# Minibinder mutations against a radical SAM core domain

The target is a radical SAM core domain-containing protein from the Microgenomates group, and the sequence used here may cover just one domain.

Target sequence: MPVQSGSNRTLSRMNRGYTWQDYLQVVNQLRQKIPGVTLGTDIIVGFPGETERDFAATVALAKKVKWQVAFVARYSPRPGTASYRFYPDNVSAVVKKQRWQILENLINQPHLVHRPKVIK

Starting binder, 63 residues: SPVEEFIEAAARIVERARERGEPPSLVLAVELPPNGRILVLEIEVDKNGNVFIEPSFRPPRPR

Predicted starting complex, target first:
Amino acid sequence: MPVQSGSNRTLSRMNRGYTWQDYLQVVNQLRQKIPGVTLGTDIIVGFPGETERDFAATVALAKKVKWQVAFVARYSPRPGTASYRFYPDNVSAVVKKQRWQILENLINQPHLVHRPKVIK
Amino acid sequence: SPVEEFIEAAARIVERARERGEPPSLVLAVELPPNGRILVLEIEVDKNGNVFIEPSFRPPRPR
Repeated sequence: MPVQSGSNRTLSRMNRGYTWQDYLQVVNQLRQKIPGVTLGTDIIVGFPGETERDFAATVALAKKVKWQVAFVARYSPRPGTASYRFYPDNVSAVVKKQRWQILENLINQPHLVHRPKVIK
Repeated sequence: SPVEEFIEAAARIVERARERGEPPSLVLAVELPPNGRILVLEIEVDKNGNVFIEPSFRPPRPR
């Protein structure tokens, strides 16, 4: 379902219809209008075709937004989804784990926040 | 802008929920021009008044 990426190329390939700049505008408005709000997101790493440049864009967005919590998922092919049908699962498990760990350390580790898992 | 108006309306809803002391879970959504994408805010307000929001975009409705 909807997952966030900081790469406009990856967002386009996920057929999201927005850019990271659009997302950042929303974040800025939320913080301005609701002082003290805690922001969360879902992020996928290792979406098919994700390059190091694409992943670096996601890291950059995380540094700009400073989410308190994220559900970071490694892409897993699921029969019946469009991405399974149209894209090979071509990011290795090792690379997916490395990307997952980078974002976990960047976003979730500093806050030590417990949050129930939400299935979208 | 439609985004600013929507978020301002969401802020008013959150403030009323804080004042009543009722901890709502809310989903607010707005369809945005020009491509009809949908901005969704999943909002939780706890009993202490802390606000958690997960913003996301969803694709336009099917034709």

The site comprises a target helix running through D22, V26, L30 and K33, the loops on either side, and a strand from T38 to D42. The binder meets it with its first helix and its second and third strands. All structures and binding effects described here are computed, not measured.

Each step applies one or more mutations to the parent sequence, meaning the best design up to that point. Mutations always refer to the binder.

## Step 1: I7S

Against the target, the I7S variant is predicted to perform far worse than the parent sequence. In the binder's first helix, I7 rests against target V26, Q29, L30 and K33. With serine, no reliable complex emerges, probably because a small polar side chain cannot cover this largely nonpolar patch.

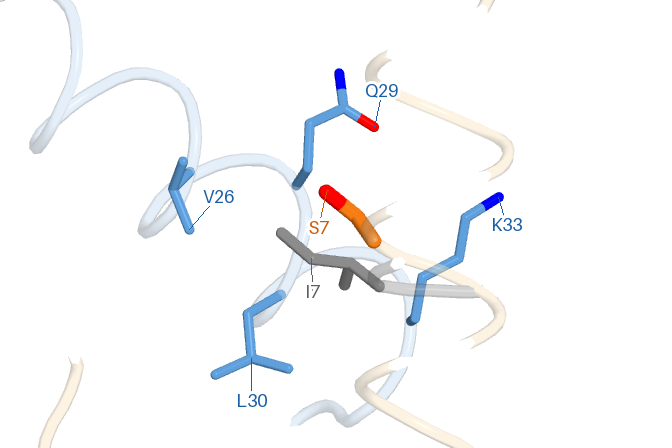
I7S beside target V26, Q29, L30 and K33, with the old side chain gray, the new one orange and target residues blue. Only one of the repeated predictions is pictured each time, with dashes for its possible hydrogen bonds; the text follows the consensus of the predictions, so the two can differ.

## Step 2: F52L

Bearing the F52L mutation, the binder is predicted to bind the target more strongly. On the third strand, F52 touches target T38, G40 and V69, while leucine keeps T38 and V69 and exchanges G40 for L39. Binder R18 and V51 also gain hydrogen bonds, to the target's P35 backbone and T38 respectively. The smaller hydrophobic side chain may let the strands settle together better. F52L is carried forward.

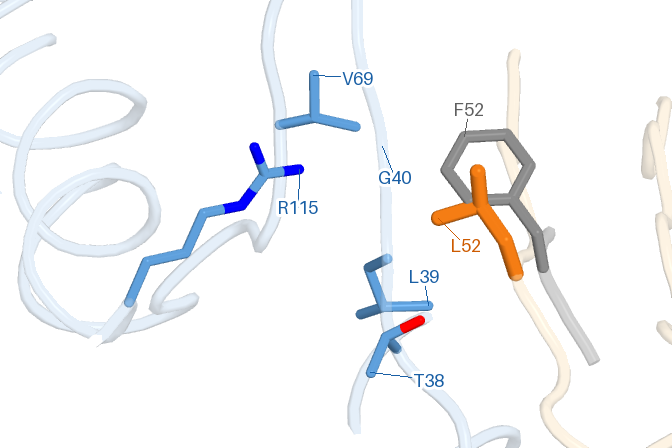
F52L with target T38, L39, G40, V69 and R115.

## Step 3: E4I + I53V

Versus the parent sequence, E4I + I53V binds worse in the prediction. Helix position 4 still touches target Q29, and strand position 53 retains its contacts with target L30 and V37 and its backbone pairing. Elsewhere, binder A11 loses target I34 and binder L52 loses target V69. These small shifts do not show which mutation is responsible.

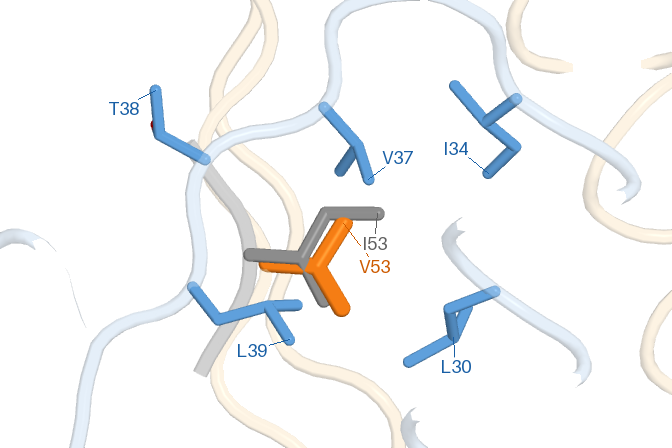
I53V with target L30, I34, V37, T38 and L39.

## Step 4: E54I + F57M

The E54I + F57M variant is expected to perform worse than the parent sequence. On the third strand, F57 spans target Y18, D22, Y23 and V26, whereas methionine reaches only Y18. Isoleucine at 54 removes a negative charge near target D42 but gives up target T41. Losing the broad aromatic surface is a plausible cost, though the two effects are not separated.

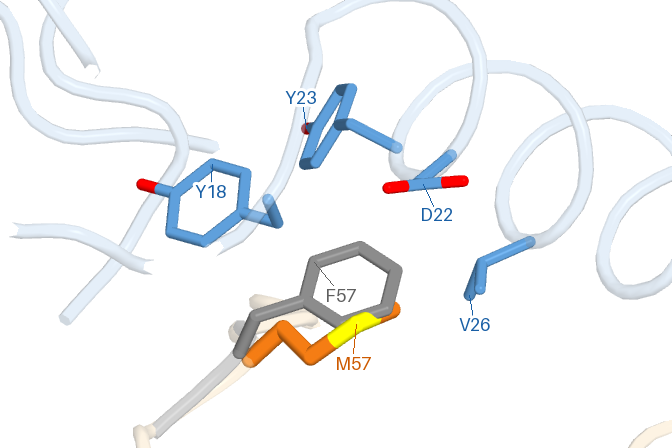
F57M with target Y18, D22, Y23 and V26.

## Step 5: R18Y

With R18Y, the binder is modelled as binding the target less strongly. Binder R18, in the helix, hydrogen bonds to the backbone of target P35. Tyrosine finds no lasting partner, and nearby binder V14 loses target I34. The rigid ring may sit poorly beside this loop, so the missing hydrogen bond need not be the cause.

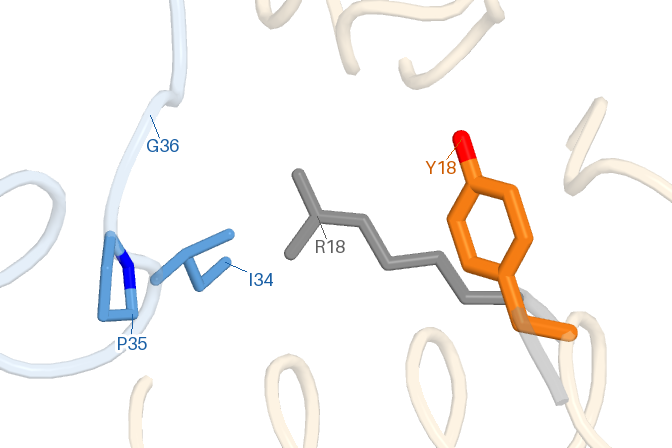
R18Y near target I34, P35 and G36.

## Step 6: I53N

Compared with the parent sequence, I53N is predicted to bind far worse. Binder I53 pairs its backbone with target T38 and G40 while its side chain nestles against target L30 and V37. The variant has no dependable bound arrangement. Asparagine likely places a polar amide in a hydrophobic pocket, and it also favors strands less than isoleucine does.

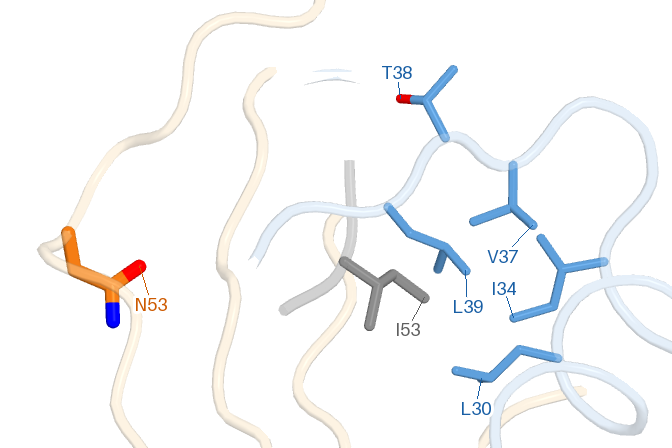
I53N, laid onto the earlier design's pose, with target L30, I34, V37, T38 and L39.

## Step 7: R37Y + L52E

Against the target, the R37Y + L52E variant is computed to perform far worse than the parent sequence. Tyrosine on the second strand gives up a salt bridge to target D22 but adds contacts along the target's N15 to Y18 loop. Glutamate at 52 keeps target T38 and loses L39 and V69, and the hydrogen bonds gained with F52L disappear. A charge on that nonpolar surface is a likely liability, although tyrosine may contribute.

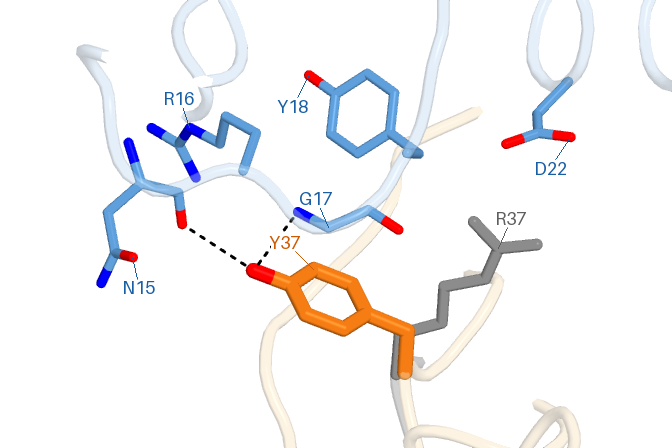
R37Y with target N15, R16, G17, Y18 and D22.

## Step 8: I7F + L52M

Carrying I7F + L52M, the binder has weaker predicted binding. Phenylalanine at 7 loses target K33, and binder A11 separates from target I34. Methionine at 52 holds target V69 but not T38 or L39. Both replacements are hydrophobic, which suggests that shape matters too at one or both positions.

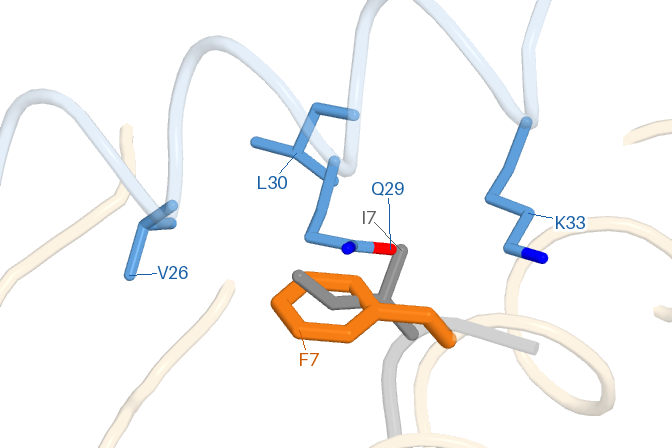
I7F with target V26, Q29, L30 and K33.

## Step 9: I7Y + F57W

Versus the parent sequence, I7Y + F57W is expected to bind far worse. Tyrosine at 7, like phenylalanine, loses target K33, and binder A11 again leaves target I34. Tryptophan keeps the partners of F57 and adds a backbone hydrogen bond to target M1, but binder L52 loses target V69. One or both larger rings may push the binder out of position.

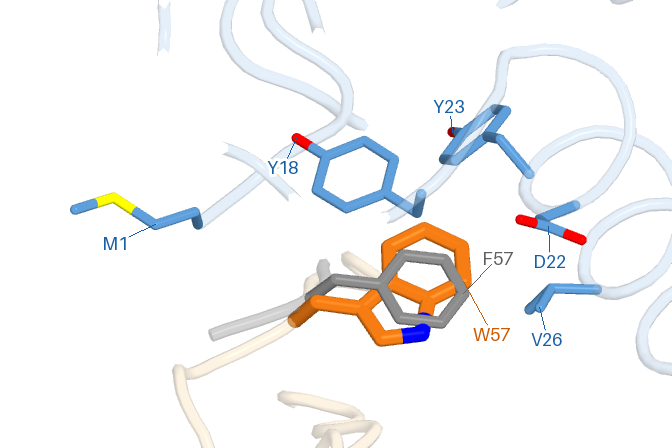
F57W with target M1, Y18, D22, Y23 and V26.

## Step 10: A11Y

The A11Y variant performs worse than the parent sequence in the model. Binder A11 lies against target K33 and I34, and tyrosine retains only I34. Along the same binder helix, I7, E8 and V14 lose contact with target V26, K33 and I34 respectively. Alanine's small size probably lets the helices approach closely.

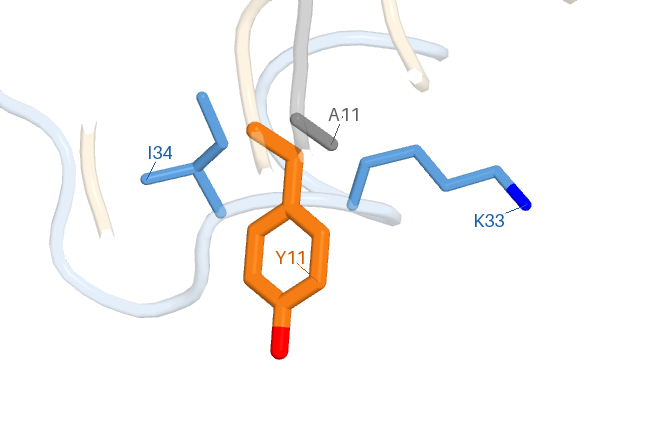
A11Y with target K33 and I34.

## Step 11: E8D + R37L

Bearing E8D + R37L, the binder is predicted to bind the target more strongly. Aspartate preserves the salt bridge from helix position 8 to target K33. Leucine at 37 trades arginine's bonds to target D22 and the G17 backbone for contact with target Y18. Nonpolar packing may be worth more here than polar bonds that compete with water, but neither mutation is tested alone. Both join the parent sequence.

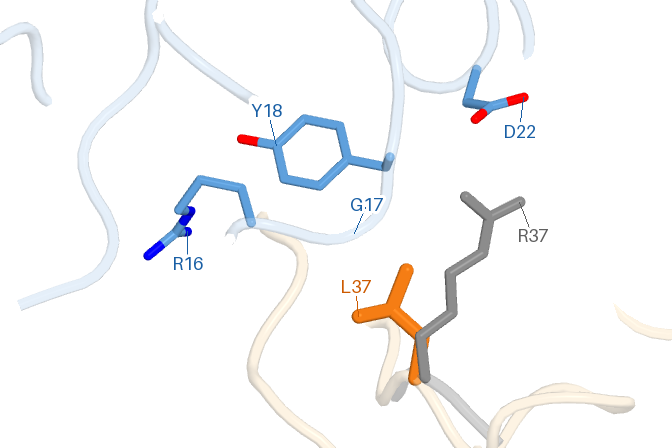
R37L with target R16, G17, Y18 and D22.

## Step 12: I7V + P34A

Relative to the parent sequence, I7V + P34A is computed to bind about equally well. Valine loses target V26 but keeps Q29, L30 and K33, apparently preserving enough of isoleucine's branched, nonpolar shape. Binder position 34 is in a loop and makes no persistent target contact with either residue. The pair is not kept.

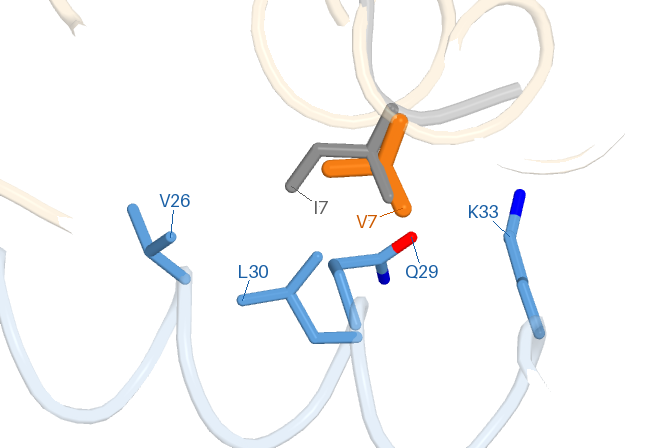
I7V with target V26, Q29, L30 and K33.

## Step 13: P59R

Against the target, the P59R variant is predicted to perform on par with the parent sequence. Proline in the binder's tail has no regular partner, while arginine reaches target N15 and hydrogen bonds to its backbone and side chain. Those bonds may only repay the cost of ordering a flexible residue and displacing water. P59 stays.

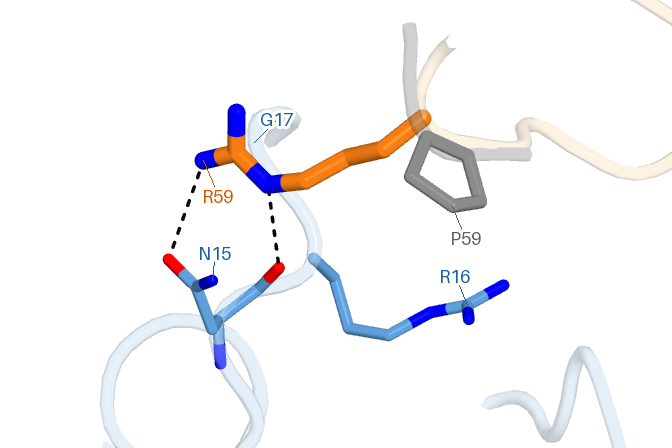
P59R with target N15, R16 and G17.

## Step 14: E4K + L52E

With E4K + L52E, the binder is expected to bind the target less strongly. In the current parent sequence, E4 forms a salt bridge with target K33, so lysine replaces attraction with like charges. Glutamate at 52 again touches only target T38, dropping L39, V69 and R115. Either change could account for the decline.

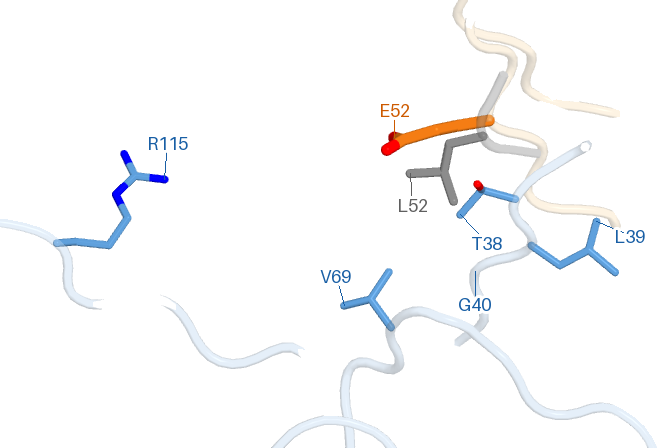
L52E with target T38, L39, G40, V69 and R115.

## Step 15: I7V + E54F

Versus the parent sequence, I7V + E54F shows about the same predicted binding. Valine behaves as before. Phenylalanine at 54 gives up a salt bridge to target R115, removes the like charge near target D42, and adds contact with target T41, V69 and F71. These gains and losses may roughly cancel, and the parent sequence is unchanged.

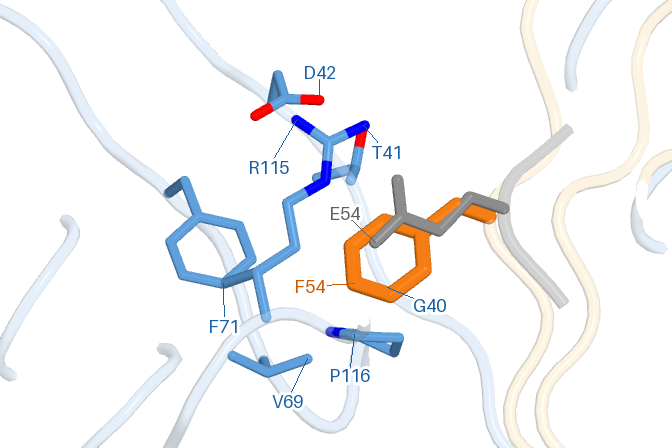
E54F with target G40, T41, D42, V69, F71 and R115.

## Step 16: L39E + L52M

The L39E + L52M variant is modelled as performing far worse than the parent sequence, and it cannot be placed on the target with confidence. Binder L39, on the second strand, normally covers target V26. L52M appeared earlier in a variant that still formed a complex, so a buried charge at 39 is the likelier cause, though it is not isolated.

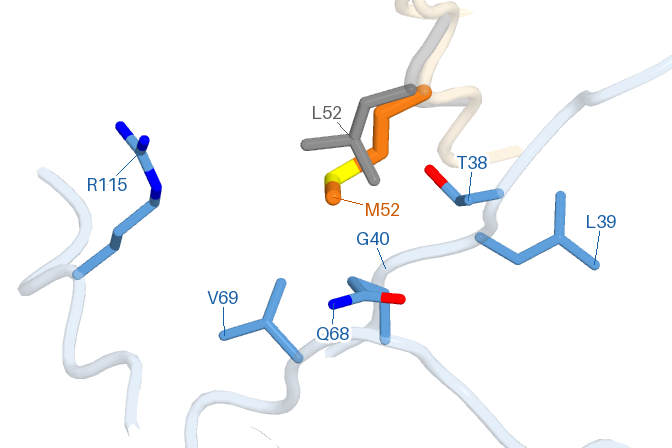
L52M with target T38, L39, G40, Q68, V69 and R115.

## Step 17: R18V + I53V

Bearing R18V + I53V, the binder is predicted to bind with essentially unchanged strength. Valine at 53 preserves the backbone pairing and the contacts with target L30 and V37. Valine at 18 loses the hydrogen bond to target P35, while binder V51 and P55 pick up target I34 and V26 respectively. That bond therefore seems dispensable, at least in this combination. Neither mutation is kept.

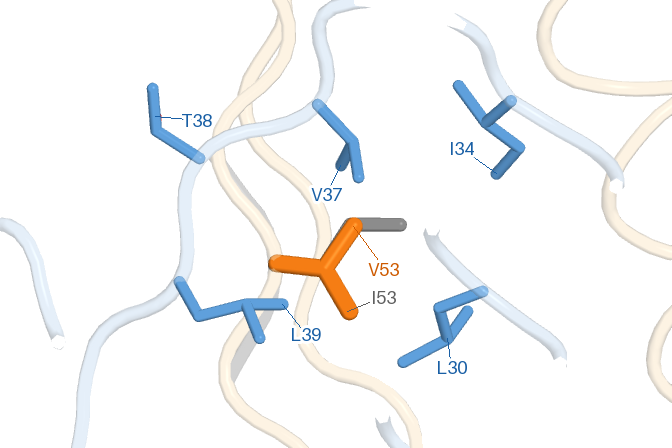
I53V with target L30, I34, V37, T38 and L39.

## Step 18: V51A + S56G

Compared with the parent sequence, V51A + S56G is computed to bind worse. Alanine keeps the backbone pairing with target T38 but no longer reaches target V37. Glycine at 56 loses target P2 and only grazes Q4. Both mutations trim the third strand and lower its strand propensity, and either may loosen the interface.

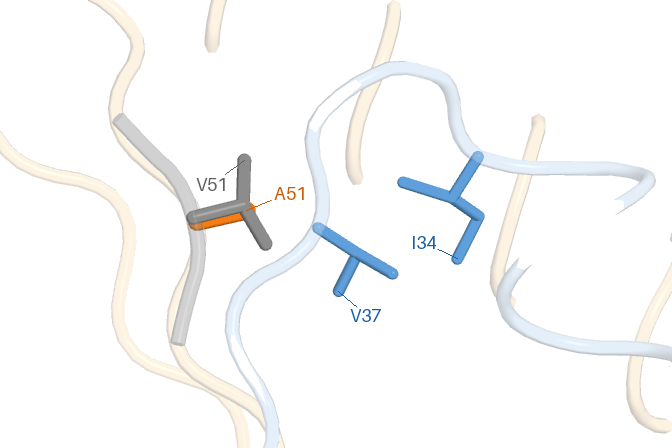
V51A with target I34 and V37.

## Step 19: R58E

Against the target, the R58E variant is expected to perform about as well as the parent sequence. At the end of the third strand, R58 leans on target P2, whereas glutamate only brushes target M1. Charge appears to matter little at this edge of the site, and R58 stays.

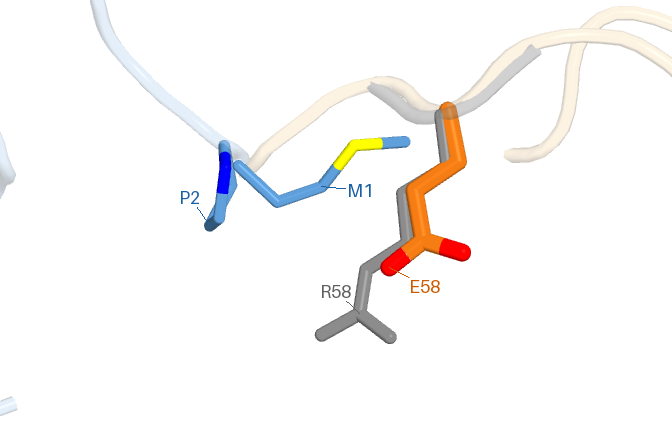
R58E near target M1 and P2.

## The resulting design

The best design overall is the starting binder with E8D + R37L + F52L. It is predicted to bind better than the start, with a confidently modelled interface.

Final sequence: SPVEEFIDAAARIVERARERGEPPSLVLAVELPPNGLILVLEIEVDKNGNVLIEPSFRPPRPR

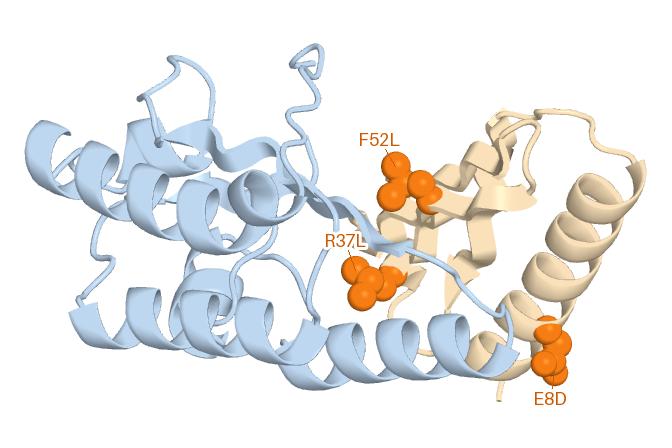
The final complex, with the target pale blue, the binder pale orange and side chains that differ from the start as orange spheres.

## What this target wants from a binder

The predictions favor a strand that pairs with the backbone of target T38 and G40, backed by hydrophobic cover over target V26, L30 and V37. Binder positions 7 and 53 are central and suit branched nonpolar residues. Isoleucine works at both and valine can be tolerated, while serine at 7 or asparagine at 53 is strongly disfavored. Position 11 favors the small alanine over tyrosine, and leucine is the best residue tried at 52.

Evidence from paired mutations is less direct. It supports keeping binder L39, V51 and F57, with leucine at 37 against target Y18 and acidic residues at 4 and 8 facing target K33. It argues against aromatic rings at 7 and negative charges at 39 or 52.

Binder positions 34, 58 and 59 appear permissive, and 54 accepts glutamate or phenylalanine. Overall, the predictions reward well-fitting nonpolar side chains in the core more than extra bulk or added hydrogen bonds at the rim.